Interviewer: The target is a LysR family substrate-binding domain-containing protein from Actinomycetes.

Target sequence: MRLSDRRVHSFDFADPYVGLADGSSDVAFVRPPLLMQDWLGIETLFVEPRVLVVSANSPLAELSEVSVERVTDEFFVARKAPENWRNYWLAAESRQGEPVRVGAEVATVDECFEAILAERGVAFSQASTQRFYSRPSLAFVPVTDIPPTALSIAWRTDVDSASVRDFIDIARAVASFHTVPGAWSTKPYAPSGEDVRRTTG

Starting nanobody, numbered sequentially: QVQLQESGGGLVQAGGSLRLSCAASGSISGILATGWYRQAPGKEREFVAAISPEGGTYYADSVKGRFTISRDNAKNTVYLQMNSLKPEDTAVYYCAVLTWLDLGKLYWGQGTQVTVSS

Predicted starting complex, target first:
Amino acid sequence: MRLSDRRVHSFDFADPYVGLADGSSDVAFVRPPLLMQDWLGIETLFVEPRVLVVSANSPLAELSEVSVERVTDEFFVARKAPENWRNYWLAAESRQGEPVRVGAEVATVDECFEAILAERGVAFSQASTQRFYSRPSLAFVPVTDIPPTALSIAWRTDVDSASVRDFIDIARAVASFHTVPGAWSTKPYAPSGEDVRRTTG
Amino acid sequence: QVQLQESGGGLVQAGGSLRLSCAASGSISGILATGWYRQAPGKEREFVAAISPEGGTYYADSVKGRFTISRDNAKNTVYLQMNSLKPEDTAVYYCAVLTWLDLGKLYWGQGTQVTVSS
Repeated sequence: MRLSDRRVHSFDFADPYVGLADGSSDVAFVRPPLLMQDWLGIETLFVEPRVLVVSANSPLAELSEVSVERVTDEFFVARKAPENWRNYWLAAESRQGEPVRVGAEVATVDECFEAILAERGVAFSQASTQRFYSRPSLAFVPVTDIPPTALSIAWRTDVDSASVRDFIDIARAVASFHTVPGAWSTKPYAPSGEDVRRTTG
Repeated sequence: QVQLQESGGGLVQAGGSLRLSCAASGSISGILATGWYRQAPGKEREFVAAISPEGGTYYADSVKGRFTISRDNAKNTVYLQMNSLKPEDTAVYYCAVLTWLDLGKLYWGQGTQVTVSS
């Protein structure tokens, strides 16, 4: 229950810049997509696959993997976020024109999990969610046909501080921990003949 | 909040060894990485090494092969074994943690002095 006891892990989806835009942060970990800004420095640390998050009681939880087509008829949990960010995490571009059926709109990760457990929908997320938010009541199913997602370090280029440099240095160490083959995969790296969507960074 | 306490610094002759410790307490379950930095007089602080909760390690080029970072999960302690010490390793050594709980910020210890005499 370690994650459920932590108030700090409740993040608001309304701000994909994580405080960089209004200057309340000078450096942050960010997820795509971000619109480029003159003040924005950014470096991709690693890429990881995306997964489907479902209730452990769902028939989908029994699958070893899914395609987007397999789940187009499911209700999805949408993020209360800017439209480009909201649509990215609904995989709208990977649905071949099929509309997204929205069963709930949520502002935080915790609200997303609550909506999933209440059977109001399913959600796409990054694979690392499984490591940080693992619960017996949730299942994480690999998705075969959407692009992997990046974790990036971003900073304000109009701020020159030792603390930003120190943060970037240890963030690169974190990236090195995630570039080891198999570290982020829910499946082993497959040789030719299998559709592998991960890229190494 | 996480609290960090370094120990193990001291005076050593060139070619010698020291082992630094960084004990963590408080809100430690959110740690993504624990690192060592150092700051010599008149210089900017520089990264030395980092370790993940899972045991992955990463080293600055200047210390590769001479320093080893490790952890004891039962004691919530990270170690820096420093071998083949040189006068240019003289610095205050700081432990730092990166947590997912407060992204964009590092938590620092107070530092421990390492002095390498020729």

Designer: Every structure and outcome here reflects a computed view of the interface, not a laboratory measurement.

Interviewer: Would swapping the starting design for the Y58→N variant improve our hit?

Designer: No, it's predicted to be a lateral change. In the binder's CDR2, tyrosine lies against target A173 and S176. Asparagine keeps the A173 contact and hydrogen-bonds to S176, apparently an even trade. The starting design remains the running best.

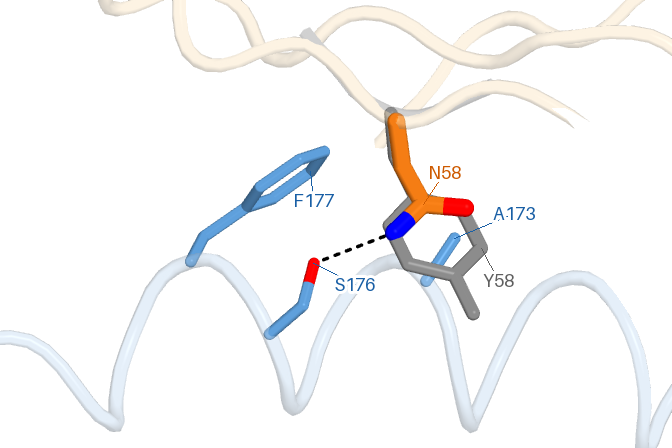
Y58→N near target A173, S176 and F177, with the old side chain gray, the new one orange and target residues blue. Dashes in these pictures mark polar contacts in a single prediction; a bond that most other predictions lack is treated as absent in the text.

Interviewer: With T34→L in CDR1, would the binder hold on more firmly?

Designer: No, far less firmly, by prediction. Threonine only grazes target I170, while leucine makes no lasting contact and the pose shifts. The bulkier side chain may disturb the nanobody's own packing, but the contacts don't establish that.

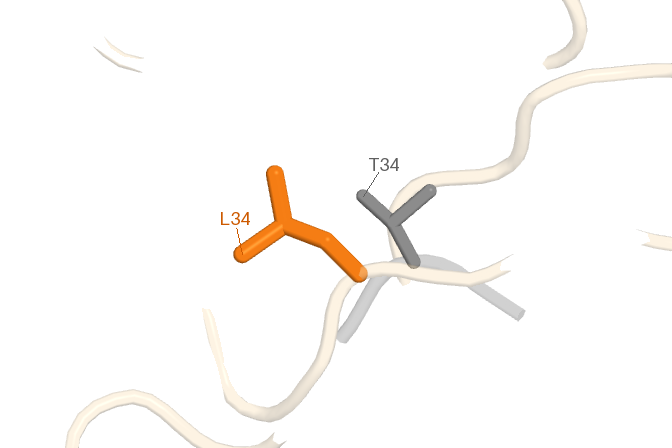
The binder's T34→L substitution in close-up.

Interviewer: What's the binding verdict on G30→K + I51→F?

Designer: Unfavorable: much weaker predicted binding. G30 in CDR1 has no regular target contact, and I51 in CDR2 just brushes target F177. With both enlarged, no reliable pose emerges, so the contacts can't say which is responsible.

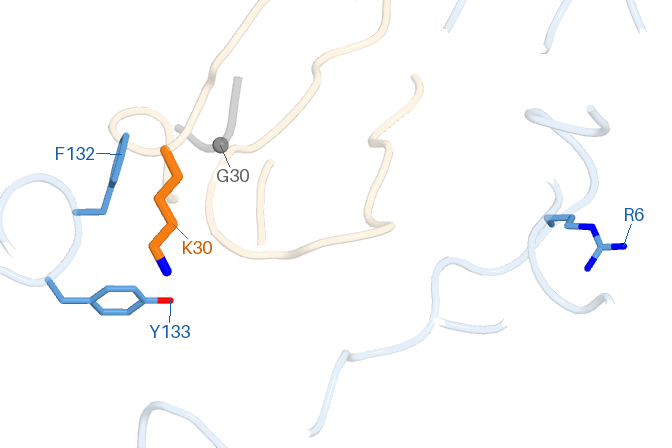
G30→K with target R6, F132 and Y133.

Interviewer: Is L101→M harmful or helpful to the complex?

Designer: Neither; it's computed as roughly neutral. This CDR3 leucine skims target R6 and V8, and methionine skims target F11 instead. Exchanging similar hydrophobic side chains at a light contact seems to matter little.

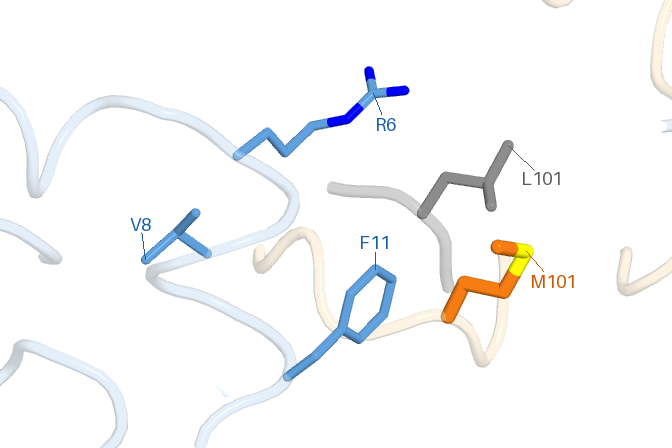
L101→M beside target R6, V8 and F11.

Interviewer: Is it true that G35→V + W100→D would leave binding unaffected?

Designer: No, predicted binding drops. Position 35 in CDR1 grazes target I170 either way. In CDR3, tryptophan rests on target R6, but aspartate finds no stable partner, despite its opposite charge. The pose shifts, and binder A33, L98 and L106 lose contacts with target I170, F167 and D166, respectively. Either substitution could contribute.

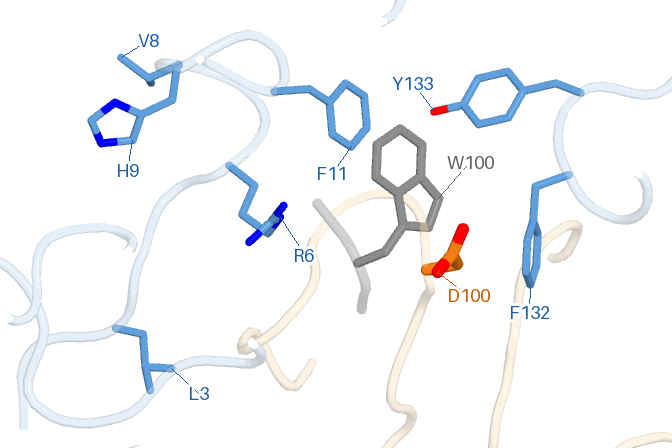
W100→D with surrounding target residues, including R6, F132 and Y133.

Interviewer: Does Y58→F improve complementarity at the interface?

Designer: No, modelled binding is essentially unchanged. The pose moves somewhat, but phenylalanine covers target A173 and S176 as tyrosine does, so the hydroxyl looks dispensable.

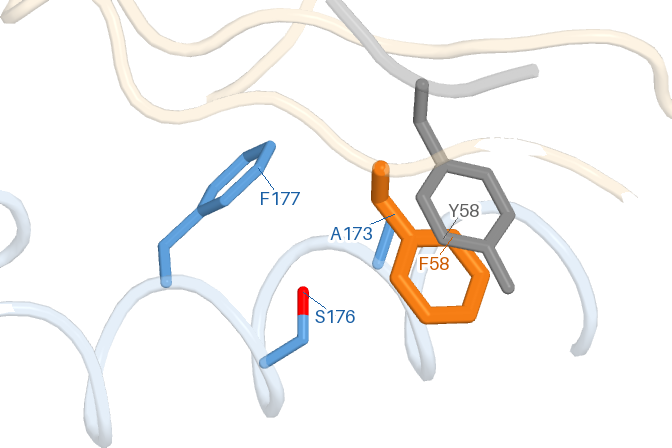
Y58→F alongside target A173, S176 and F177.

Interviewer: Would T57→N + Y58→A improve on the running best?

Designer: No, the prediction is a sideways move. CDR2 position 57 lightly touches target S176 and F177 with either side chain. Alanine at 58 gives up S176 but keeps A173, which binder F47 also reaches in the shifted pose. Even the ring appears optional.

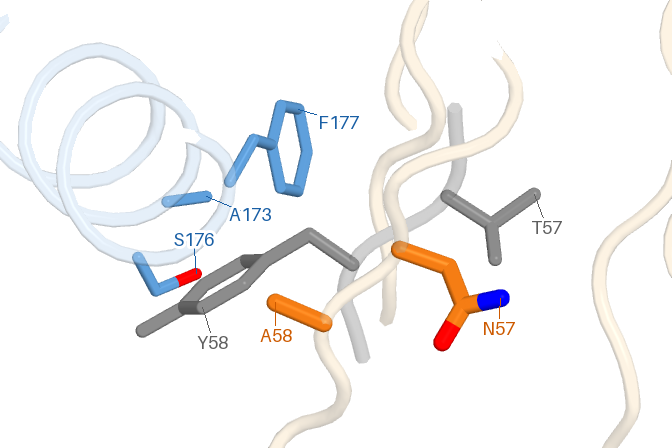
T57→N + Y58→A near target A173, S176 and F177.

Interviewer: Would L98→E + G104→S in CDR3 give a firmer hold?

Designer: No, the expected hold is far weaker, with no dependable pose. L98 sits against target F29, F167 and I170, while G104 brushes target V27 and F167. Burying a charge in that hydrophobic patch is probably costly, though the serine may share the blame.

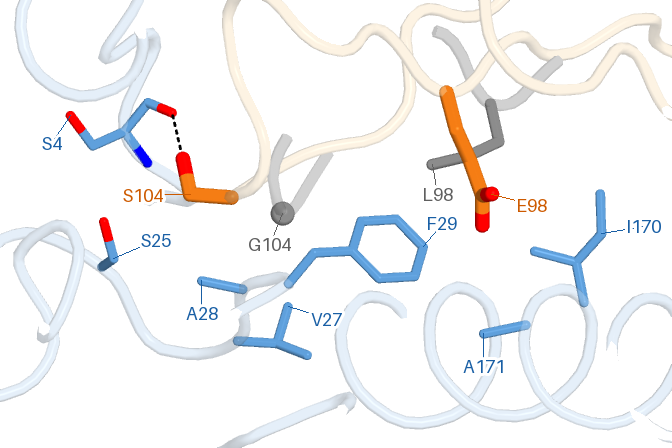
L98→E + G104→S among target residues including V27, F29 and I170.

Interviewer: What's the verdict on A33→V + S52→T?

Designer: Strongly unfavorable for predicted binding. A33 in CDR1 meets target I170, and S52 in CDR2 meets target F177, both on one helix. With the pair changed, the binder has no convincing placement. Branched side chains may crowd a close fit, but neither is tested alone.

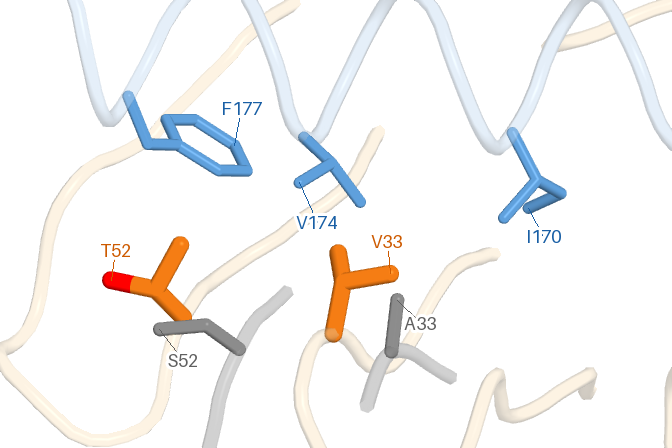
A33→V + S52→T facing target I170, V174 and F177.

Interviewer: Does L106→S help or harm the complex?

Designer: It's predicted to harm it. This CDR3 leucine covers target D166, F167 and I170. Serine only grazes target V8 and H9, in a different pose altogether. That suggests the leucine's nonpolar bulk helps anchor the binder on the helix.

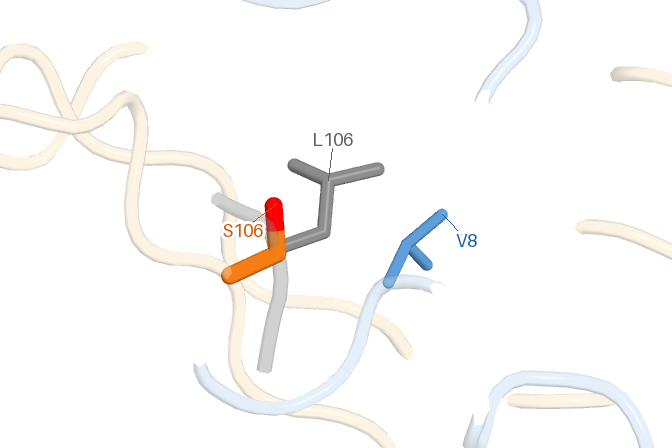
L106→S with target V8.

Interviewer: Would L103→G leave binding unaffected?

Designer: No, predicted binding rises sharply. The CDR3 leucine leans on target F29, in a strand, whereas glycine forms a backbone-to-backbone hydrogen bond with that residue. As the pose shifts, binder L32 also reaches F29, and framework Y37 gains packing and a hydrogen bond to the backbone at target I170. Removing the side chain plausibly lets the loop approach the strand. This becomes the running best.

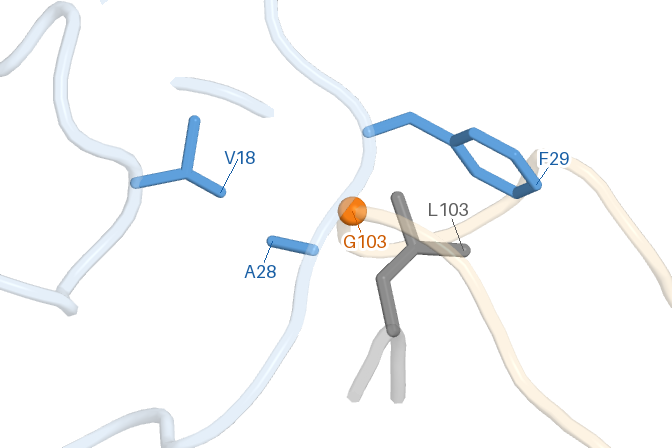
L103→G next to target V18, A28 and F29.

Interviewer: Does G56→R + G103→L improve the fit?

Designer: No, modelled binding worsens greatly, and no trustworthy pose remains. The pair replaces the glycine bonded to target F29 and puts a long, charged side chain in CDR2, where G56 skims target F177. The starting design does find a pose with L103, so the arginine probably adds damage of its own.

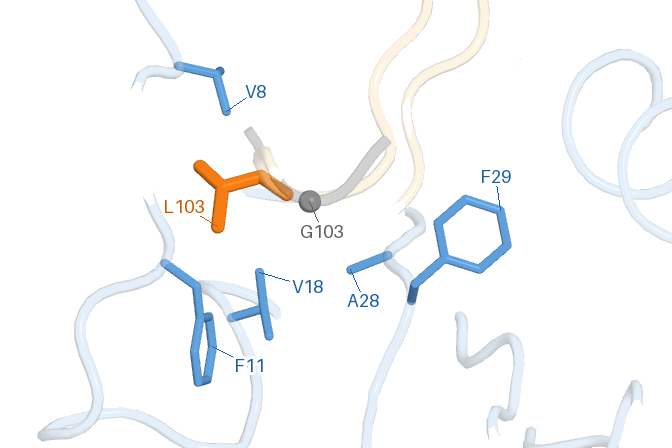
G103→L amid target residues including V18, A28 and F29.

Interviewer: Would Y58→A alone improve on the running best?

Designer: No, it's another lateral change in the predictions. Alanine again keeps target A173 and loses S176, so this position seems tolerant in the G103 design too. Tyrosine stays.

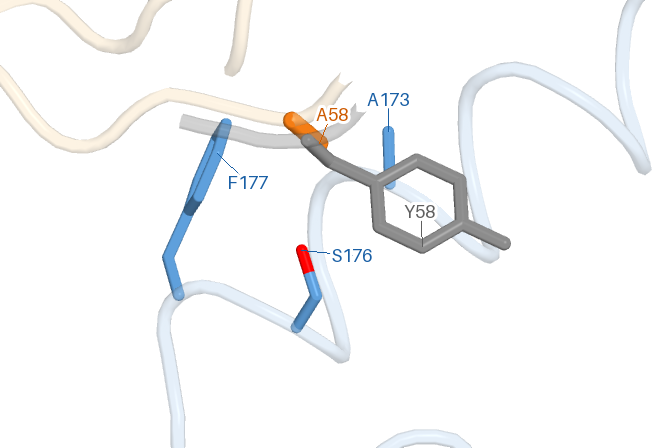
Y58→A beside target A173, S176 and F177.

Interviewer: With G104→N, would the binder grip more firmly?

Designer: No, less firmly, as computed. Asparagine presses on target F29 and F167, which glycine only brushes. But the pose shifts, binder G103 loses its backbone bond to F29, and binder Y37 and A50 come off target I170. The added contact seems to cost the loop its close approach.

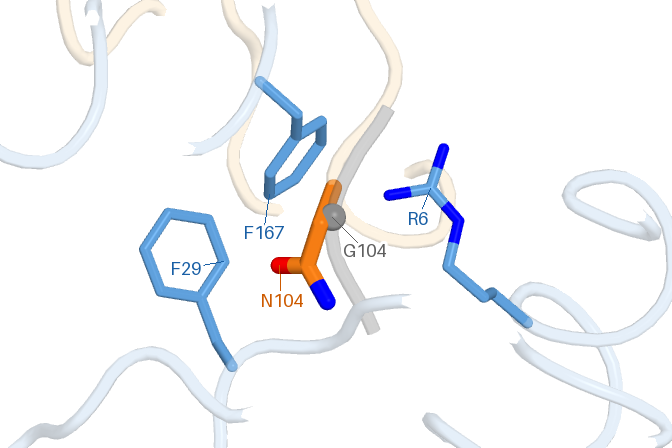
G104→N with target R6, F29 and F167.

Interviewer: What's the binding verdict on L32→F?

Designer: Favorable: stronger predicted binding. This CDR1 leucine contacts target F29 and F132. Phenylalanine reaches target F29, F46, L151, A171, V174 and H178, and its backbone hydrogen-bonds to H178. The ring appears to fill a largely hydrophobic pocket between strands and helix.

In the adjusted pose, binder A33 and S52 gain target V174, and binder P53 gains H178. That apparently outweighs the losses, which include hydrogen bonds from binder Y37 to target I170 and from binder W100 to target Y133. The running best now carries F32 and G103.

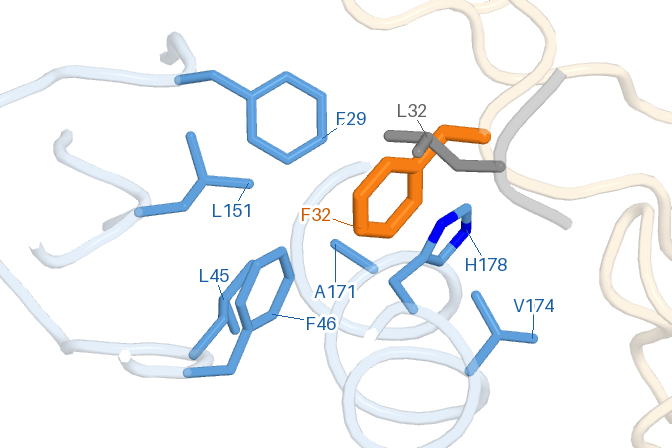
L32→F among target F29, F46, L151, A171, V174 and H178.

Interviewer: Is Y58→N + W100→L harmful or helpful?

Designer: Helpful, according to the prediction. Asparagine keeps tyrosine's contact with target A173 and adds a hydrogen bond to its backbone. Tryptophan by now lies on target F29, F132 and Y133; leucine keeps the first two and trades Y133 for L151. Binder F32 gains target L45 and F132, so the smaller neighbor may let it settle better. Y58→N alone is neutral in the starting design, but neither substitution is isolated here. Both join the running best.

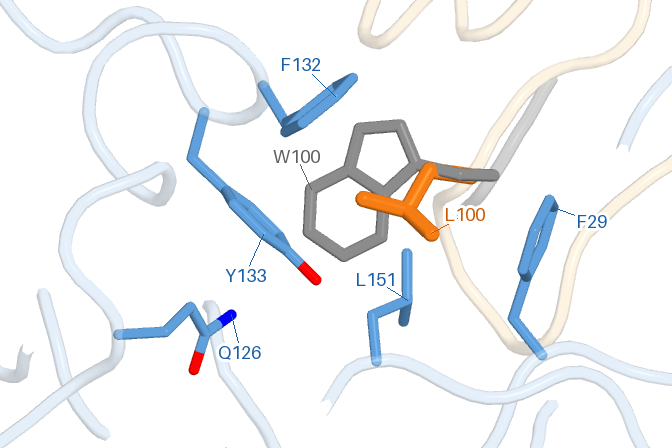
W100→L near target residues including F29, F132, Y133 and L151.

Interviewer: Is it true that G35→L would leave binding unaffected?

Designer: No, predicted binding falls steeply. Leucine contacts target I170 and V174, where glycine merely grazes I170. But the pose shifts, and binder F32 loses target L45, A171 and its hydrogen bond to H178. Bulk here probably props the binder away from the helix, which would also fit the earlier setback involving valine.

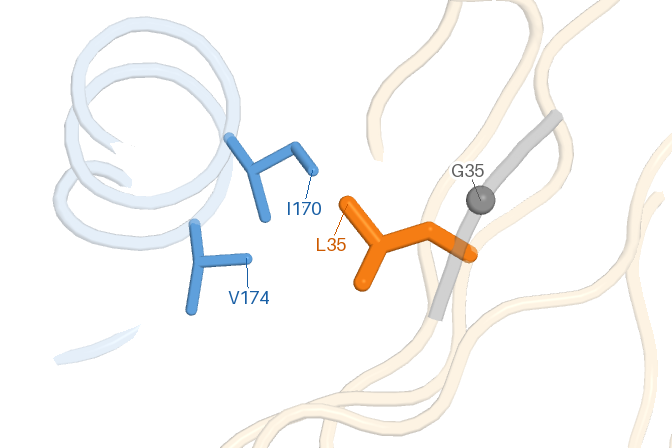
G35→L against target I170 and V174.

Interviewer: Which design comes out best overall?

Designer: The one carrying L32→F + Y58→N + W100→L + L103→G. Its modelled interface is confident, and it's predicted to bind far better than the start.

Final sequence: QVQLQESGGGLVQAGGSLRLSCAASGSISGIFATGWYRQAPGKEREFVAAISPEGGTNYADSVKGRFTISRDNAKNTVYLQMNSLKPEDTAVYYCAVLTLLDGGKLYWGQGTQVTVSS

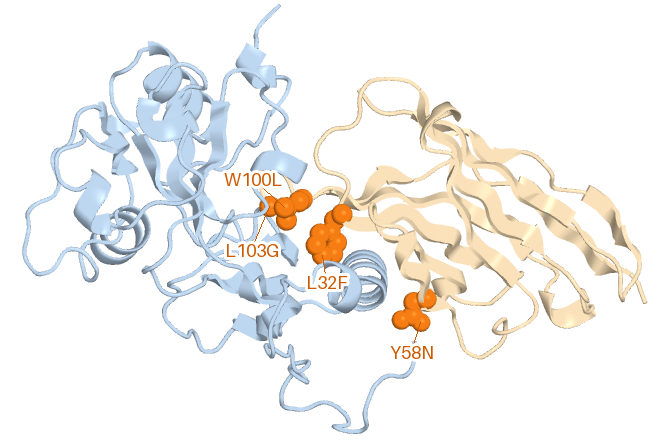
The final complex, with the target pale blue, the binder pale orange and side chains that differ from the start as orange spheres.

Interviewer: What does this target want from a binder?

Designer: The predictions favor hydrophobic side chains on the surface around target F29, F132, L151, F167, I170 and V174. That means an aromatic ring at binder position 32, supported by leucines at 98, 100 and 106. They also favor glycine at 103, whose backbone bonds to target F29, and room to approach closely, with glycine at 35 and 104.

Binder E44 and R45 form salt bridges with target R165 and D166, and binder Y37 hydrogen-bonds to the D166 backbone, though no step tests these. Position 58 accepts several side chains, and 101 takes leucine or methionine in the starting design.

The predictions argue against leucine at 34, bulk at 35 or 104, and serine at 106. On the weaker evidence of paired substitutions, they also discourage charge at 56, 98 or 100 and branching at 33 and 52. Added contacts seem to pay only when the binder can stay seated against both strand and helix.